# Designing a minibinder against a methanol metabolism-related c-type cytochrome

The target was a c-type cytochrome from Alphaproteobacteria associated with methanol metabolism, possibly a single domain of the full protein. Its binding site combined helical surfaces with neighboring loops and presented aromatic, aliphatic and charged side chains.

Target sequence: MGVGTTARAEAPGDPTAVKEVDGKWFDAQGKPTYKVQADGTVDWYTFSGYRRYHAECHVCHGPNAEGSTYAPALKNSLKNFNYEEFYGIVVGGRENKQAGNDSVMPAFADNKNAMCYIDDLYIYIRARSTEAVGRGRPEKKAEKPAAFAEAESKCMSAK

Starting binder, 86 residues: QSAADRAYIAMMLQKGDIVLKFLKSQLKKYYKKLSKKDRKKFKKMIKKFKKMVKKLRKNGGDSKDFSKLFRFAGKIIREMQRAANQ

This is the structural model for those sequences.
């Protein structure tokens, strides 16, 4: 079943979670991914990504990563670029010349609310791109891992 | 306090390594679209980014230092895209 999803050099690859470290899941390529339980419970990073996406990204990219008149649906965009590409775009921004009228995506290098949560954002949008997580706030979520709370505090409080 | 600063620095350096990998892959991706002059320019800029990461790894840094690092990465990314699309 579905194992035949062929990873492209520029695509995220198979999102199946194969390893967990302190509540964070990784795919077979060692990249961050989501984990949704049979009962619908999402991992904490997916839930955290939902919150951060709607705090930082949805104004331009639309709710649920579904796009807007200002910016493309990230759920679709992520089908075409991998983790490192996502990282580079968030950090550096992007100038899109496709329609000639597309706005420039700003760089978030100075924004702790994006920089401290890049993996969370990637994980949530990845879950949306594969339809593993639907529209709206996830109803069930795993408990916040202690390691997450420590990392979050250290990153957000840094001067 | 010191342990917290070291943890922050380690997290930011990991992000820097990911960005460095991305910058190198972008230069490779756009290489044939870039002029000879631009190829040299971006190789030099990426080398500078790598040196900035190395210096921060050796000496540490605060949030302002890492913001400067990542703003420079953003400059490289945007300029490379523009040059490749000309």
């Amino acid at each position: 079943m579905g194992v035949g999803t062929t990873a492209r050099a520029e695509a995220p690859g198979d999102p199946t979670a194969v390893k967990e470290v302190d509540g964070k899941w990784f795919d077979a390529q060692g990249k961050p991914t989501y984990k949704v339980q049979a009962d619908g419970t999402v991992d904490w990073y997916t839930f955290s990504g939902y919150r951060r996406y709607h705090a930082e990204c949805h104004v331009c990219h639309g709710p649920n990563a579904e796009g807007s008149t200002y910016a493309p649906a990230l759920k679709n965009s992520l089908k075409n670029f991998n983790y490192e590409e996502f990282y580079g775009i968030v950090v550096g921004g992007r100038e899109n010349k496709q329609a000639g009228n597309d706005s420039v995506m700003p760089a978030f290098a100075d924004n702790k609310n994006a920089m401290c949560y890049i993996d969370d954002l990637y994980i949530y949008i990845r879950a949306r791109s594969t339809e593993a997580v639907g529209r709206g706030r996830p109803e069930k979520k795993a408990e916040k891992p202690a390691a997450f709370a420590e990392a979050e505090s250290k990153c957000m409080s840094a001067k | 306090q010191s342990a917290a600063d070291r943890a922050y620095i380690a997290m930011m350096l990991q992000k820097g390594d990911i960005v460095l990998k991305f910058l190198k892959s972008q230069l490779k991706k756009y290489y044939k679209k870039l002029s000879k002059k631009d190829r040299k320019k971006f190789k030099k800029m990426i080398k500078k980014f790598k040196k900035m990461v190395k210096k921060l790894r050796k000496n540490g840094g605060d949030s302002k230092d890492f913001s400067k690092l990542f703003r420079f990465a953003g400059k490289i990314i945007r300029e490379m895209q523009r040059a490749a699309n000309q």

Every structure and binding outcome described here came from a predictive model, and none was measured.

The starting binder engaged the target through helices 1 and 3. Each design made one substitution in the incumbent, meaning the best design up to that point, and a substitution was carried forward only if its design became the new incumbent.

## The contact faces of helices 1 and 3

Y8R, in binder helix 1, was strongly disfavored by the calculation. The tyrosine had rested against target C155 and A158, whereas the arginine design could not be placed reliably on the target. Those small, largely nonpolar residues probably suited a broad ring better than a flexible, charged chain.

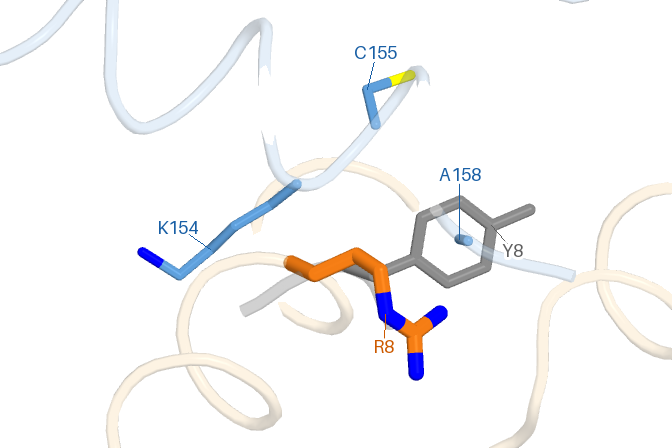
Y8R near target K154, C155 and A158, with the old side chain in gray, the new one in orange and target residues in blue. Throughout, dashed lines are the polar contacts of just the one model drawn; a bond that most other predictions lack is treated as absent in the text.

With I18E, further along helix 1, predicted affinity decreased sharply. Isoleucine had sat against target Y83, E84 and Y87, and the model found no dependable binding mode for its replacement. Glutamate would have put a negative charge beside target E84 while removing hydrocarbon surface from the tyrosines, a plausible double penalty.

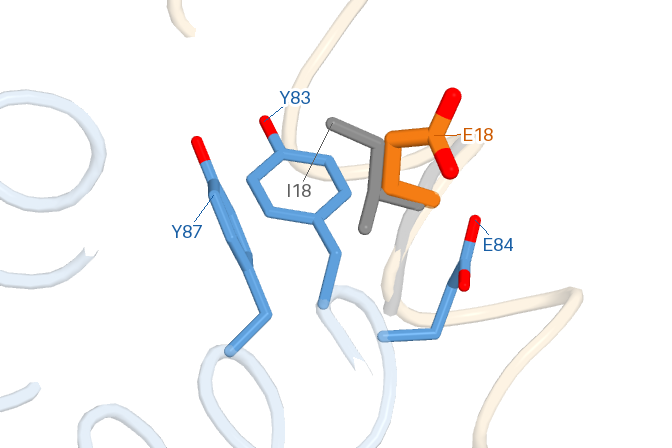
I18E, superimposed on the earlier design's pose, with target Y83, E84 and Y87.

Q81M, in helix 3, was predicted to be tolerated, without gain. Glutamine had only grazed target R94 and E95, and methionine merely brushed E95, so its hydrophobicity apparently found little use. Elsewhere, the hydrogen bond from binder K15 to target Y87 disappeared at no evident cost.

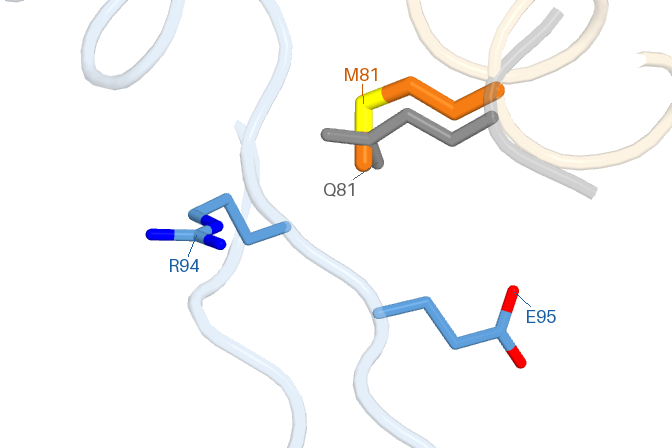
Q81M beside target R94 and E95.

R71K, also in helix 3, left predicted affinity essentially unchanged. Lysine lay against target D110 and formed a salt bridge with it, just as arginine had. Either long, positively charged side chain seemed able to serve this acidic loop residue.

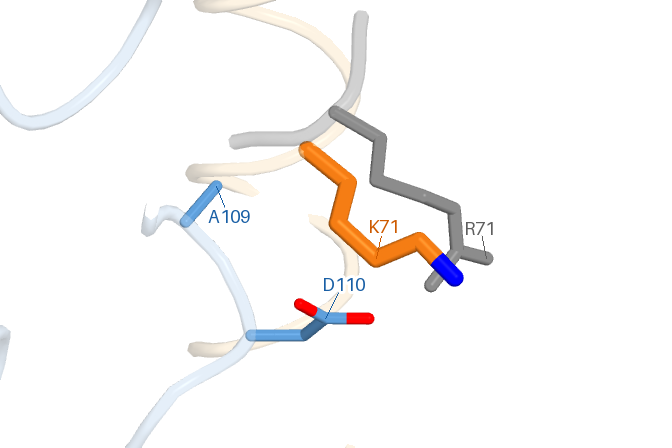
R71K with target A109 and D110.

## The surface around target Y87

I18M was predicted to impair binding severely. The isoleucine's packing against target Y83, E84 and Y87 gave way to a complex too uncertain to interpret. Because methionine is nonpolar, charge alone could not account for the sensitivity of this position. Both methionine and glutamate are longer than isoleucine and lack its branch near the backbone, which suggested a constraint on shape.

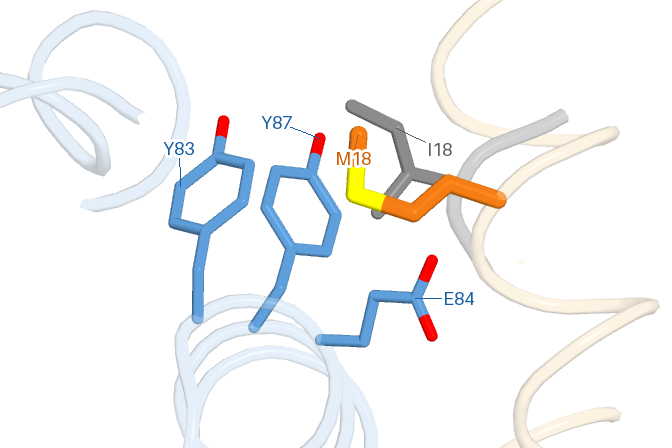
I18M among target Y83, E84 and Y87.

V19L, at the next position in helix 1, was predicted to improve binding greatly, and this design became the incumbent. Valine had reached only target V91, while leucine kept that contact and extended to target Y87. The extra carbon probably filled space between them, and leucine's greater preference for helices may also have helped. The hydrogen bond between binder K15 and target Y87 was lost here too.

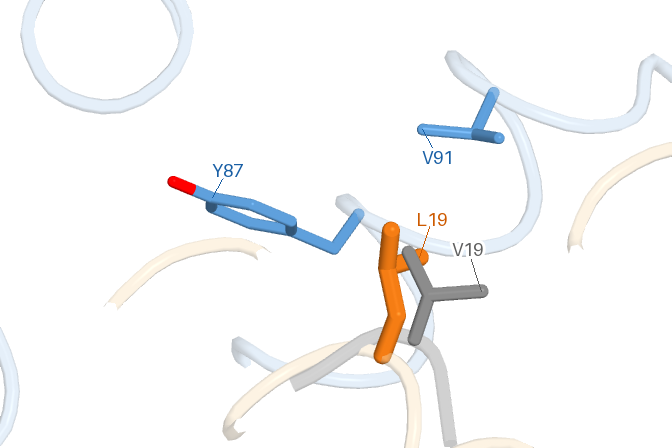
V19L with target Y87 and V91.

K15N, made in helix 1 of the V19L incumbent, was computed to be highly unfavorable. Lysine had lain along target Y87 and donated a hydrogen bond to the backbone of target M115. Asparagine still touched Y87 and even hydrogen-bonded to it, but no longer reached M115, while binder D5 gained a contact with target K154. The new interactions apparently could not replace the reach or charge of lysine.

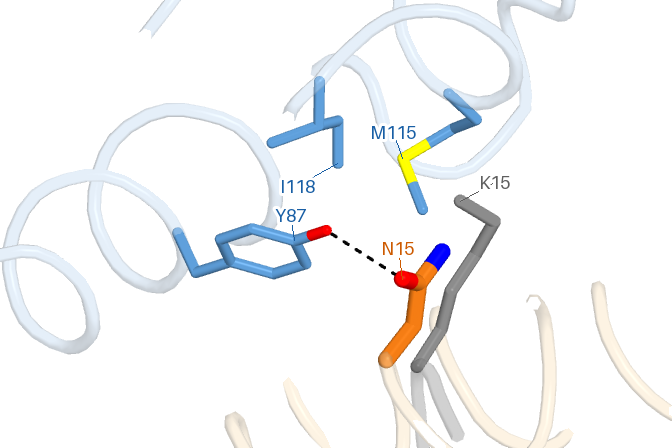
K15N near target Y87, M115 and I118.

## The C-terminal portions of helices 3 and 1

The calculation was indifferent to R82H in helix 3. Arginine had formed a salt bridge with target E95, and histidine made no lasting contact. The bridge therefore seemed to contribute little, as is common when water competes for exposed charges.

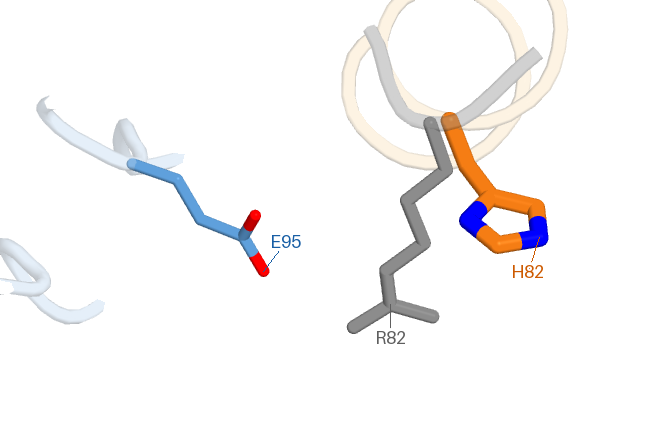
R82H and target E95.

S25R, in helix 1, was computed to be neutral. Serine had no consistent partner on the target, whereas arginine formed a salt bridge with target E84. The cost of desolvating and ordering a long side chain may have canceled the attraction.

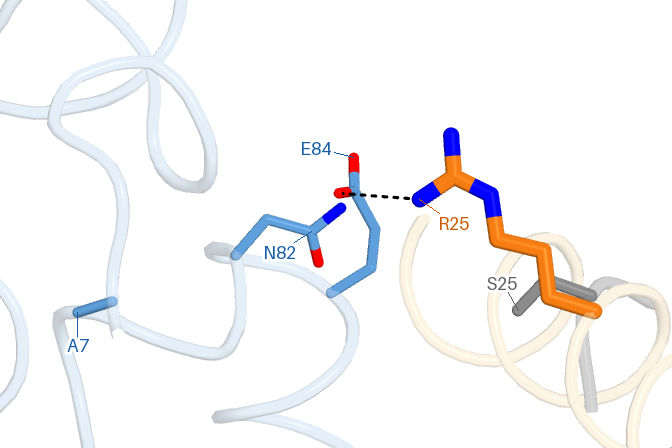
S25R with target A7, N82 and E84.

Predicted affinity also held steady with S25T. Like serine, threonine stayed out of regular contact with the target, so its added methyl group presumably had nothing to bury itself against.

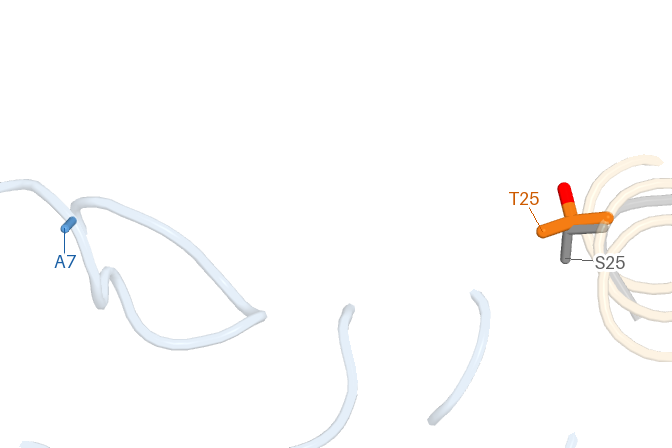
S25T shown with target A7.

K28Y, about a turn further along, was neither favored nor disfavored by the calculation. Lysine had skimmed target T5, and tyrosine established no persistent contact. There appeared to be little to lose or gain here, and the V19L design remained the incumbent.

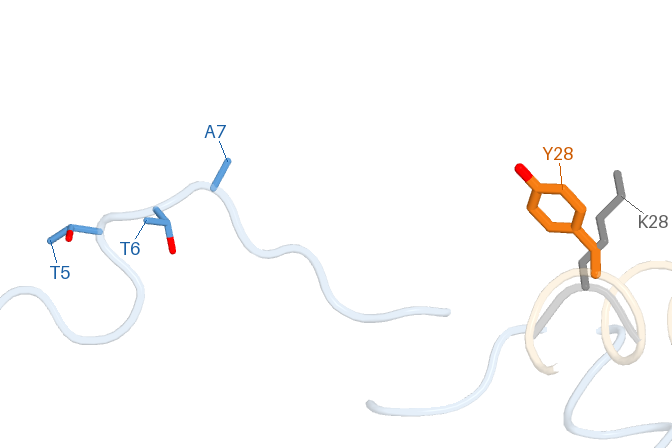
K28Y with target T5, T6 and A7.

## The target's helices and the adjoining loop

I18V increased predicted affinity, giving a new incumbent that carried both I18V and V19L. Valine touched the same target residues as isoleucine, namely Y83, E84 and Y87, and binder K15 gained packing against target I118. Valine retains the branch near the backbone but is one carbon smaller, which may have let helix 1 settle more comfortably. A tight space would also fit the poor predictions for the longer glutamate and methionine.

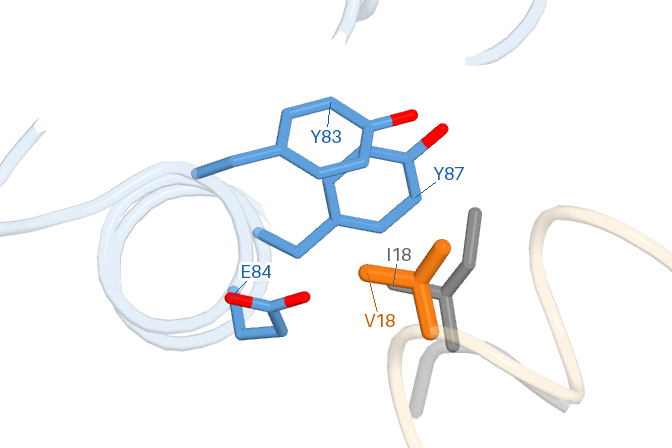
I18V against target Y83, E84 and Y87.

Q81S, in helix 3, was predicted to be tolerated but offered no advantage. Glutamine's glancing contact with target G93 vanished, and serine found no regular partner. Binder S63 also lost its hydrogen bond to the backbone of target K159. Together with the methionine result, this suggested that binder position 81 contributed little.

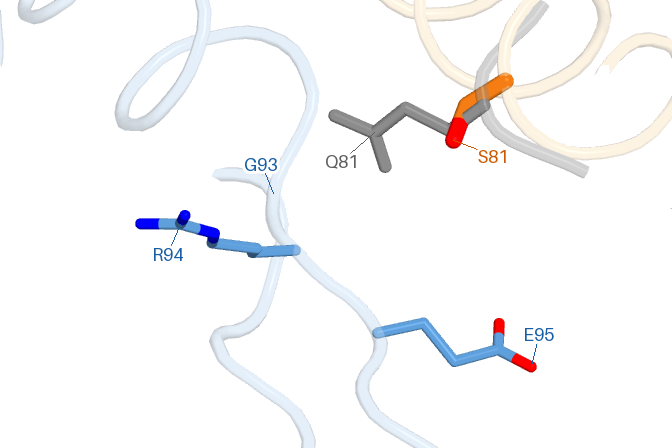
Q81S beside target G93, R94 and E95.

M12F, in helix 1, was predicted to be very damaging. Methionine had made only marginal contact with target C155, while phenylalanine packed against it, so the contacts did not explain the loss. A rigid, bulky ring might have disturbed the seating of the helix, but that remained conjecture.

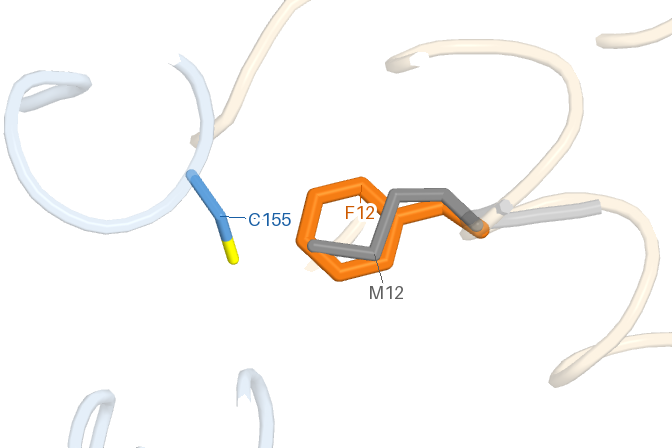
M12F next to target C155.

For Y8I, predicted affinity decreased steeply. In the incumbent, tyrosine had spanned target K154, C155 and A158, but isoleucine retained only K154, and binder M11 lost its packing against C155 as well. Read alongside Y8R, this implied that neither length nor hydrophobicity alone sufficed, and that the flat aromatic surface probably mattered.

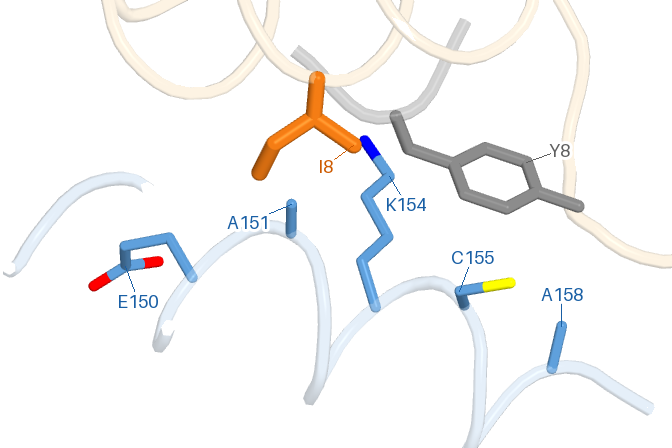
Y8I with target E150, A151, K154, C155 and A158.

## The interface as a whole

The best design overall carried V19L and I18V. The calculation strongly favored it over the starting binder and modelled its interface with confidence.

Final sequence: QSAADRAYIAMMLQKGDVLLKFLKSQLKKYYKKLSKKDRKKFKKMIKKFKKMVKKLRKNGGDSKDFSKLFRFAGKIIREMQRAANQ

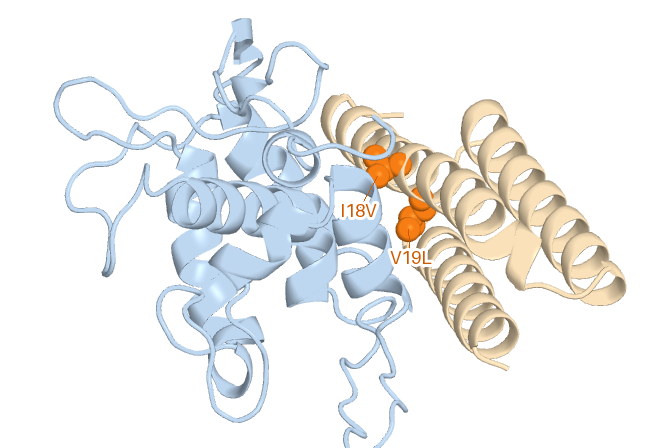
The whole final complex, with the target in pale blue, the binder in pale orange and the I18V and V19L side chains as orange spheres.

Among the positions tested, those on the contact face of binder helix 1 carried the predicted interface. The predictions favored tyrosine at position 8 across target K154, C155 and A158, and a long lysine at position 15 reaching target Y87, M115 and I118. They preferred compact, branched valine at position 18 against target Y83, E84 and Y87, but the longer leucine at position 19, spanning target Y87 and V91. Adjacent positions thus called for opposite changes in size.

Binder M11, F22, F70 and I77 supplied further nonpolar packing in the model, although they were never varied. Either arginine or lysine at binder position 71 suited target D110. Binder positions 25, 28, 81 and 82 accepted the substitutions tried, even when a salt bridge was added or removed.

The predictions argued against replacing the ring at binder position 8, introducing phenylalanine at 12, shortening lysine to asparagine at 15, or placing a longer or acidic side chain at 18. What they favored most was closely fitted nonpolar packing around target Y87.